User: The target is a CBS domain-containing protein from Candidatus Desantisbacteria: MGGVISVHLDDLVRIVAQTLNQNRIHAVSVVTKDGAVVGVISEIDVIGAIDEDIDTLKAEDIMCSSCIRTITPQSPLIEAAKMMREIKCHRLLIMGEDAKDDVAVGVLSASDIVAEMAKNN

The starting minibinder is: SMSLEEIYDEIKELASEISVFAYKAVEEGVDAEVKRAFNEFFMAYMFFLDFYEEHKDEDDSDLSEEDIEELETLVENFAEAYEVVDKLRNQ

Here is the predicted structure of the unmutated complex.
Amino acid sequence: MGGVISVHLDDLVRIVAQTLNQNRIHAVSVVTKDGAVVGVISEIDVIGAIDEDIDTLKAEDIMCSSCIRTITPQSPLIEAAKMMREIKCHRLLIMGEDAKDDVAVGVLSASDIVAEMAKNN
Amino acid sequence: SMSLEEIYDEIKELASEISVFAYKAVEEGVDAEVKRAFNEFFMAYMFFLDFYEEHKDEDDSDLSEEDIEELETLVENFAEAYEVVDKLRNQ
Repeated sequence: MGGVISVHLDDLVRIVAQTLNQNRIHAVSVVTKDGAVVGVISEIDVIGAIDEDIDTLKAEDIMCSSCIRTITPQSPLIEAAKMMREIKCHRLLIMGEDAKDDVAVGVLSASDIVAEMAKNN
Repeated sequence: SMSLEEIYDEIKELASEISVFAYKAVEEGVDAEVKRAFNEFFMAYMFFLDFYEEHKDEDDSDLSEEDIEELETLVENFAEAYEVVDKLRNQ
């Protein structure tokens, strides 16, 4: 709805392709009807379905659920840094503890960690 | 016209403000509509940051016409998501 363009888990891949193309964007988030973000679909993911029936295949069938990496506000920075290195990503979503893993409250970047490391004491 | 670095500074500042609000709101509990608004906002921010990281070491003059169109779309999407969460903040 308002804000960022997203698709739902059960949207057909044709709808995902149309969404990317019509909005001239290269990636879109996949959400549940409860508002949780559960994955990302990029142009490469859509192309992966070129030999599939995109009027049957759904967003959840092609999305990258592991591409959304999260931590909590209580996560130690060392665990965040380890995760960024292991999966070679530069950013993690910070998820609110009360909503567990489904309400974002911020983003932690590698630059944020470097800035913290640069502080004395 | 604003440079990519100036846009980044503005967007980062807005995202920081919404993060403060989101931390407080989550402590009180949020319904599905508010949860969706926060999630969409921070995902829009993430998509913009992906663009920024890809292009931050380039001169602005090196951005192609396609890159500029993508940037405008990302900024528009961020701004629309911001309006939703800011409205919730001011209720």

Model: All structures and effects on binding here are computed, not measured.

User: Consider binder edits Val34 to Ala, Glu40 to Gln, Asp50 to Glu and Val84 to Asn. On the target, Glu40 touches Val4 and hydrogen-bonds to Ser6, Asp50 salt-bridges Arg91, and Val84 meets Gly2. Do they raise, lower or preserve predicted binding?

Model: They raise it in the prediction, making this the working design. Gln40 loses target Ser6 and Glu50 only grazes target Arg91, but binder Asn84 and Asn77 hydrogen-bond to the target backbone at Gly2 and Ile5, respectively. Those bonds may help, though no edit is isolated.

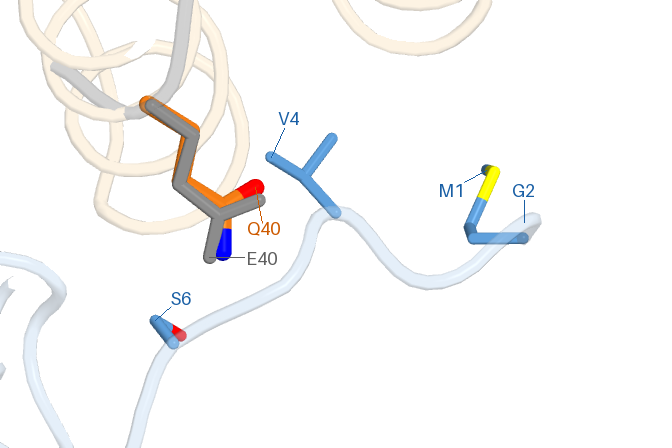
Glu40 to Gln near target Val4 and Ser6, with the old side chain gray, the new orange and target residues blue. Each close-up shows one of several predicted models, with close polar atoms joined by dashes; some don't hold up in repeat predictions, and the text doesn't count them.

User: If you tried Tyr23 to Gln, Lys35 to Val, Glu69 to Gln and Glu70 to Tyr, what would you anticipate? Their respective target partners are Pro73, the loops around Asp34 and Asp102, Arg24 and His26.

Model: A steep predicted decline. The model cannot place this mutant reliably, so its contacts offer no explanation.

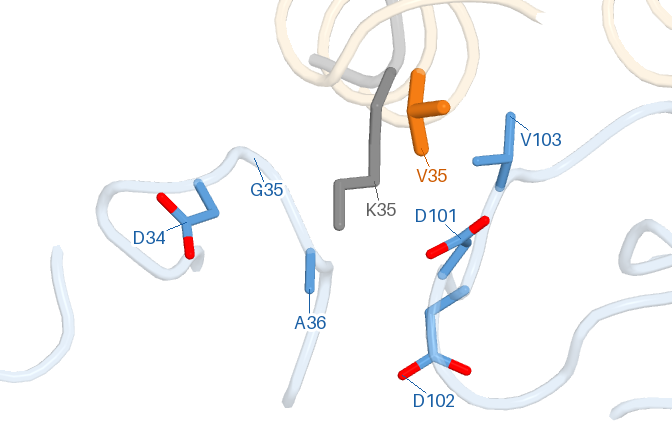
Lys35 to Val, overlaid on the earlier pose, near target Asp34 and Asp102.

User: I'm worried Tyr23 to Phe, Lys35 to Leu, Phe42 to Tyr and Glu50 to Gln might wreck binding, since Phe42 lies along target Ala104 to Val107. Should I be?

Model: Yes, binding is predicted to worsen greatly, with no dependable pose. Losing binder Lys35 is a suspect shared with the previous mutant.

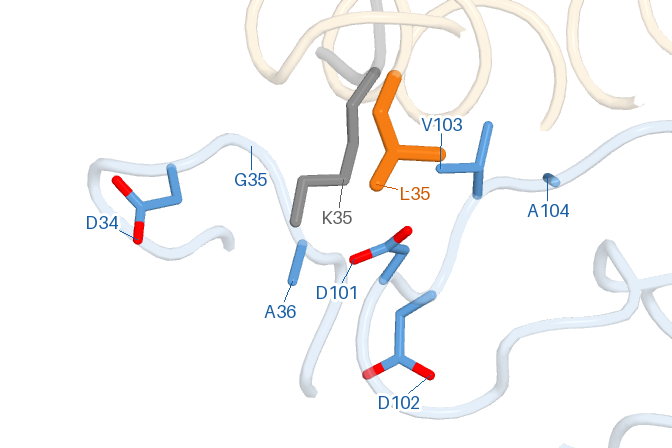
Lys35 to Leu, overlaid on the earlier pose, near target Asp34 and Asp102.

User: Rank Tyr23 to Arg against the working design, where the ring rests on target Pro73. Which is predicted to bind more strongly?

Model: Neither; they look equivalent, so Tyr23 stays. Arg23 touches target Pro73 and Val105, suggesting the ring is dispensable.

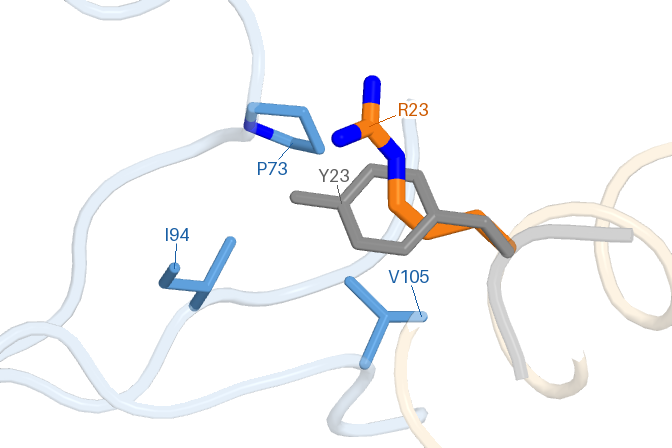
Tyr23 to Arg beside target Pro73 and Val105.

User: I'm planning Ser19 to Phe, Val26 to Ile, Lys35 to His and Glu80 to Tyr. On the target, Ser19 and Glu80 hydrogen-bond to the Val105 and Gly3 backbones, while Val26 and Lys35 touch Val103. What happens to binding?

Model: Predicted binding decreases sharply, and no reliable pose emerges. Binder Lys35 is again replaced, but the other edits could contribute.

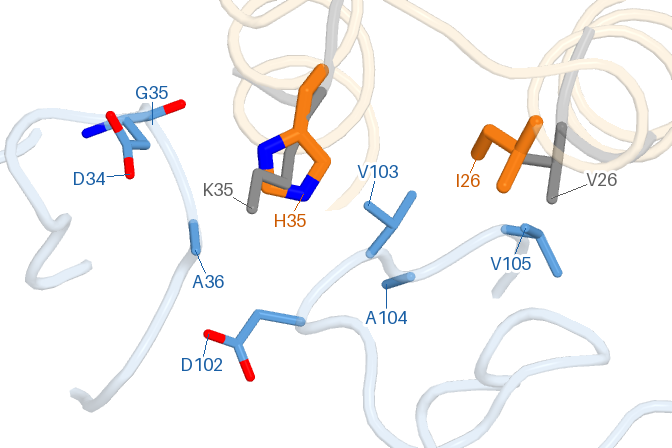
Lys35 to His and Val26 to Ile near target Asp102, Val103 and Val105.

User: Consider Lys35 to Tyr alone. The lysine touches target Asp34, Gly35, Asp102 and Val103 and hydrogen-bonds to the Asp101 backbone. Does predicted binding rise, fall or hold?

Model: It falls steeply in the model. Tyr35 keeps only target Val103, and binder Arg36 and Asn39 lose bonds to the target backbone at Lys33 and Asp102. A flexible, positive side chain probably suits these acidic loops, which fits the valine, leucine and histidine mutants too.

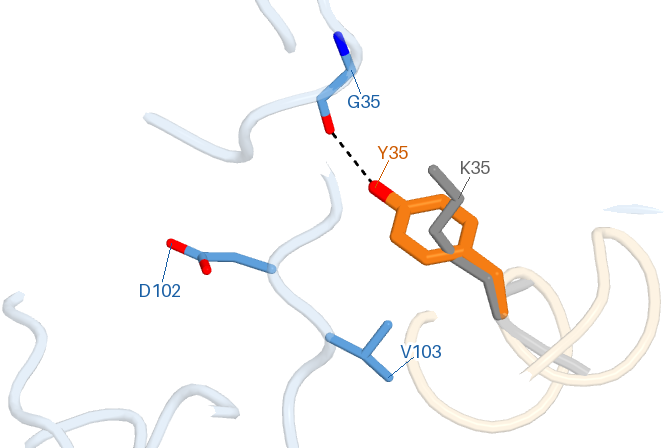
Lys35 to Tyr near target Gly35, Asp102 and Val103, with the old binder overlaid on the new pose.

User: What would you anticipate from Tyr23 to Ala, Lys24 to Ala, Glu50 to Asp and Thr73 to Ser? Lys24 has no stable partner; Thr73 touches target Asn23 and Ile25.

Model: Essentially no predicted change, so none is kept. Ser73 loses packing but retains a hydrogen bond to the target Asn23 backbone, Ala23 leaves target Pro73, and Asp50 salt-bridges target Arg91. Gains and losses may cancel.

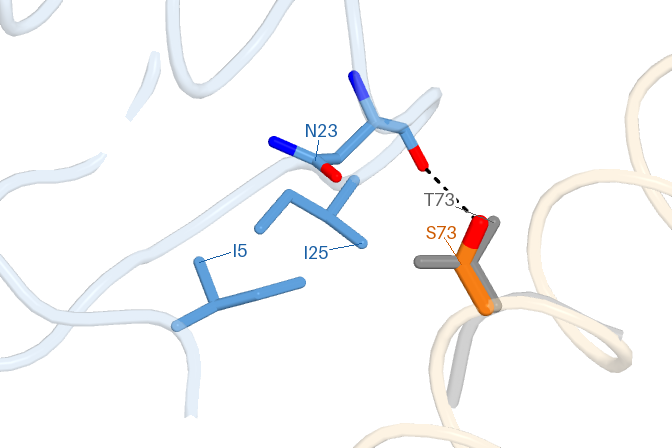
Thr73 to Ser beside target Asn23 and Ile25.

User: Should I worry that Tyr23 to Leu, removing the ring from target Pro73, might wreck binding?

Model: No, it seems to leave predicted binding alone, and is not adopted. Leu23 meets target Pro73 and Val105, apparently an adequate nonpolar substitute.

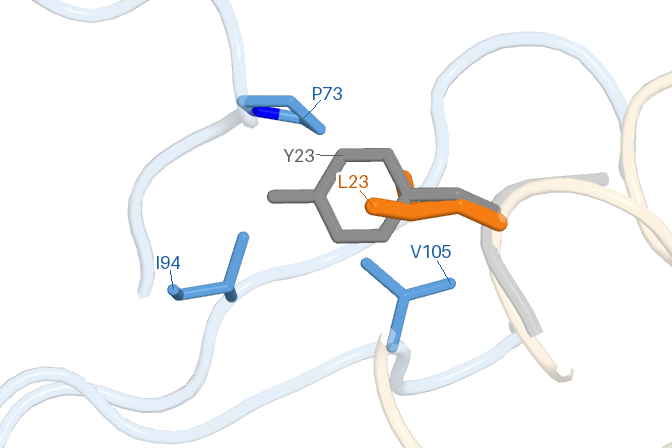
Tyr23 to Leu beside target Pro73 and Val105.

User: Rank Tyr23 to Gln, Phe47 to Leu, Glu53 to Asp and Glu69 to Gln against the working design. On the target, Phe47 covers Ala27, Val28, Ser29 and Val40, Glu53 grazes Arg91, and Glu69 salt-bridges Arg24.

Model: The working design is predicted to bind far more strongly. Leu47 reaches only target Ala27, Gln69 trades its salt bridge for a hydrogen bond, and Asp53 pairs with target Arg91. Lost aromatic coverage of the target's strands is a plausible cause, though not isolated.

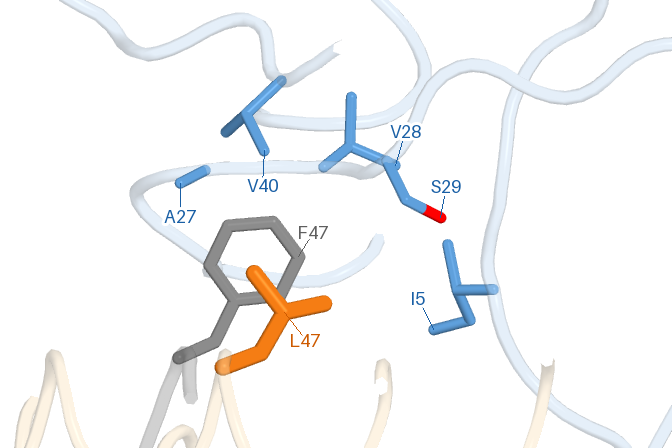
Phe47 to Leu beside target Ala27, Val28, Ser29 and Val40.

User: I'm planning Met46 to Trp, where methionine touches target Arg91 and Val107. What happens to binding?

Model: Predicted binding increases, and this becomes the working design. Trp46 keeps those partners and adds target Ile68, Leu92 and Leu93, while binder Glu50 gains a salt bridge to target Arg91. The broad indole ring likely fills this largely hydrophobic patch better.

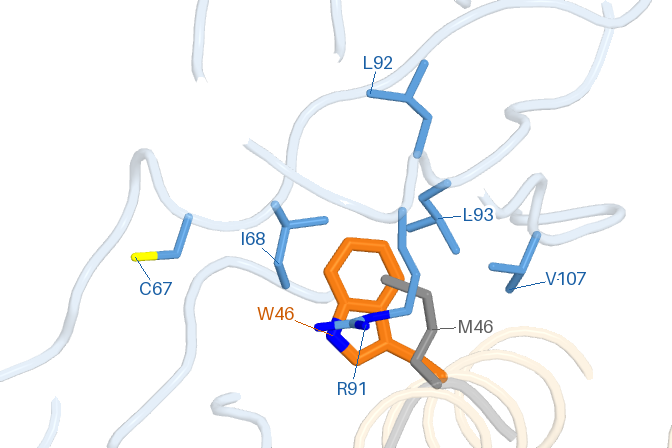
Met46 to Trp among target Ile68, Arg91, Leu93 and Val107.

User: Consider Glu5 to Gln, Tyr23 to Ile, Trp46 to Phe and Glu50 to Asp. Glu5 has no lasting contact, while Trp46 spans that patch. Do they raise, lower or preserve predicted binding?

Model: They lower it in the model. Asp50 keeps the salt bridge, but Phe46 reaches only target Arg91 and Val107, as methionine does. That suggests size matters beyond aromaticity, although the other edits may contribute.

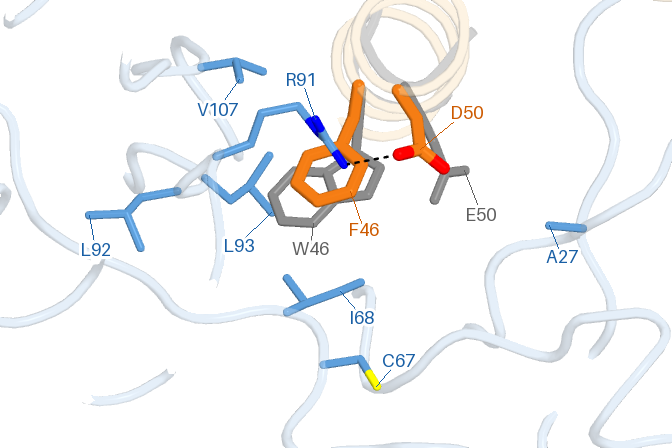
Trp46 to Phe and Glu50 to Asp near target Ile68, Arg91 and Leu93.

User: If you tried Ala22 to Trp, Ala32 to Glu, Phe38 to Trp and Glu76 to Trp, what would you anticipate? Ala22 and Phe38 touch target Val105 and Val103; Ala32 and Glu76 skim target Asp34 and Met1.

Model: A decline in predicted binding. None of the new tryptophans nestles against the target, and Glu32 sits near target Asp34. Poorly fitting bulk and charge repulsion may both matter.

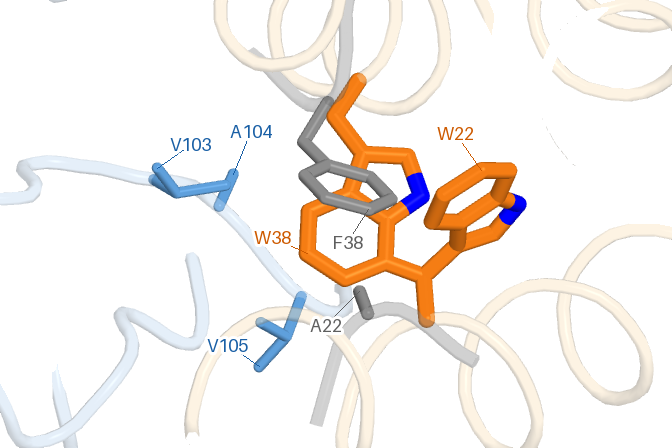
Ala22 to Trp and Phe38 to Trp near target Val103, Ala104 and Val105.

User: I'm worried about Asn77 to Asp, since the asparagine touches target Val4 and hydrogen-bonds to the Ile5 backbone. Should I be?

Model: No, predicted binding seems unaffected, probably because the similarly shaped aspartate preserves those contacts. Asn77 stays.

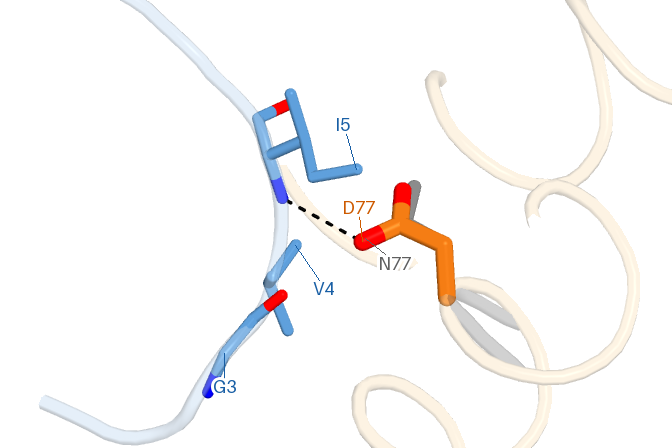
Asn77 to Asp beside target Val4 and Ile5.

User: Rank Tyr8 to Gln, Gln40 to Asn, Phe42 to Asp and Leu49 to Val against the working design. On the target, Tyr8 skims Ser111 and Asp112, Gln40 touches Val4, and Phe42 and Leu49 share Val107.

Model: The working design is predicted to bind much more strongly. The mutant shifts position, with Gln8, Asp42 and Val49 all disengaged. Putting a charge against a nonpolar stretch of the target may be responsible.

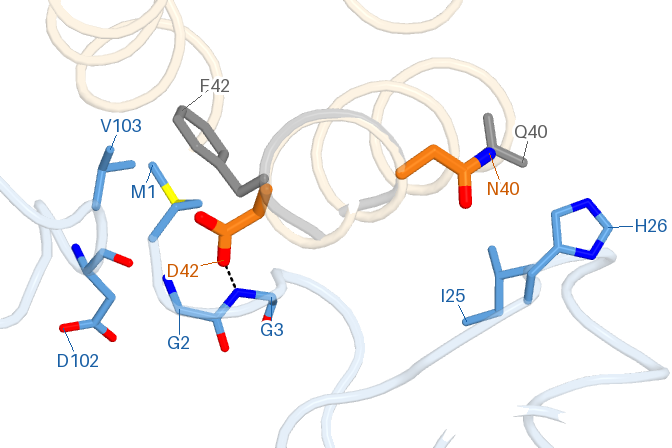
Phe42 to Asp and Gln40 to Asn with target Ile25, His26 and Val103, the old binder overlaid on the new pose.

User: I'm planning Met43 to Ser. The methionine contacts target Ser29, Val37, Ile68 and Leu93. What happens to binding?

Model: Predicted binding decreases. Ser43 hydrogen-bonds to target Ser29 but loses the rest, so a polar bond apparently cannot replace that hydrophobic packing.

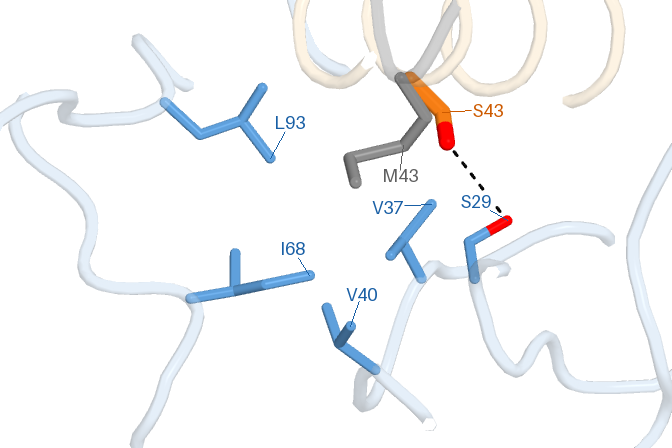
Met43 to Ser among target Ser29, Val37, Ile68 and Leu93.

User: Consider Ser19 to Ala, Arg36 to Lys, Phe42 to Lys and Glu76 to Arg. Ser19 and Arg36 bond to the target backbone at Val105 and Lys33; Phe42 covers target Ala104 to Val107. Does predicted binding rise, fall or hold?

Model: It is predicted to fall sharply. Those bonds vanish, and Lys42 misses target Val105 and Val107. This fits a need for phenylalanine there without proving it.

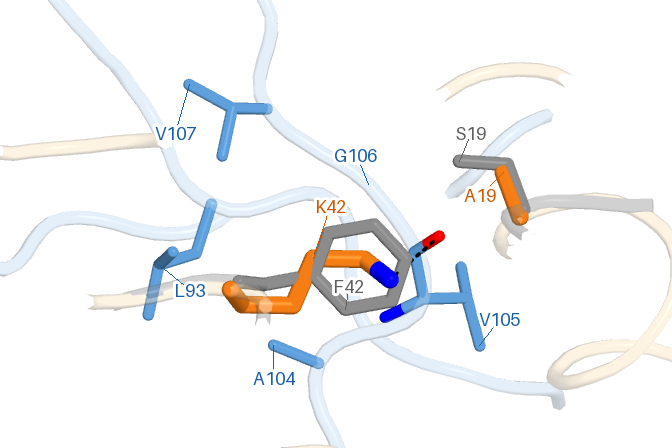
Phe42 to Lys and Ser19 to Ala near target Val105 and Val107.

User: What would you anticipate from Glu76 to Ala, where glutamate only brushes target Met1?

Model: Essentially no predicted change, so Glu76 stays. Ala76 has no stable partner, suggesting a peripheral position.

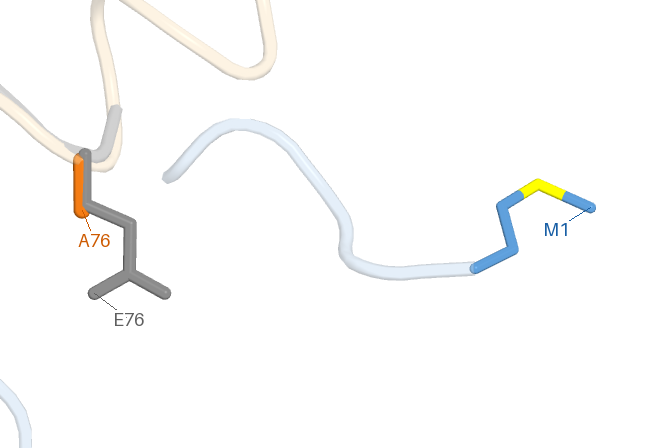
Glu76 to Ala near target Met1.

User: Which design comes out best, and what does this target want?

Model: The best carries Val34 to Ala, Glu40 to Gln, Met46 to Trp, Asp50 to Glu and Val84 to Asn. Its interface is confidently modelled, and it is predicted to bind far better than the start: SMSLEEIYDEIKELASEISVFAYKAVEEGVDAEAKRAFNQFFMAYWFFLEFYEEHKDEDDSDLSEEDIEELETLVENFAEAYENVDKLRNQ

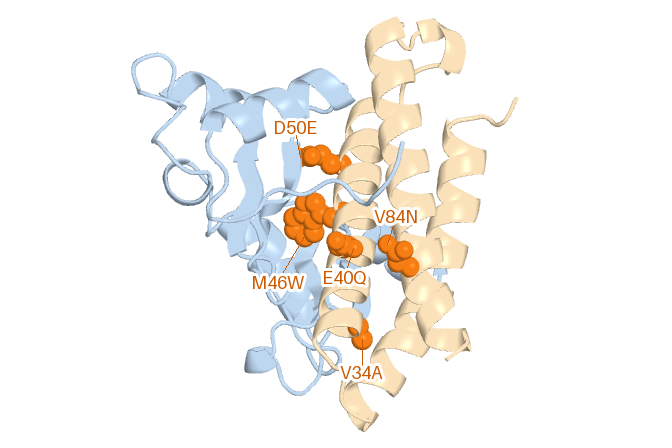
The final complex, with the target pale blue, the binder pale orange and side chains differing from the start as orange spheres.

The predictions favor large hydrophobic side chains on the binder's second helix, facing the target's strands. Single edits support Trp46 and Met43, while support for Phe42 and Phe47 comes only from combined edits. Around this core, they favor binder Lys35 between the target's acidic loops. The best design also keeps Ser19, Arg36 and Asn39 bonded to the target backbone, and an acid at position 50 facing target Arg91.

Binder position 23 tolerates varied side chains, 76 accepts alanine and 77 accepts aspartate. The predictions argue against replacing Lys35 or shrinking the core and, less certainly, against charging position 42, adding bulk at 22 and 38, or placing an acid beside target Asp34.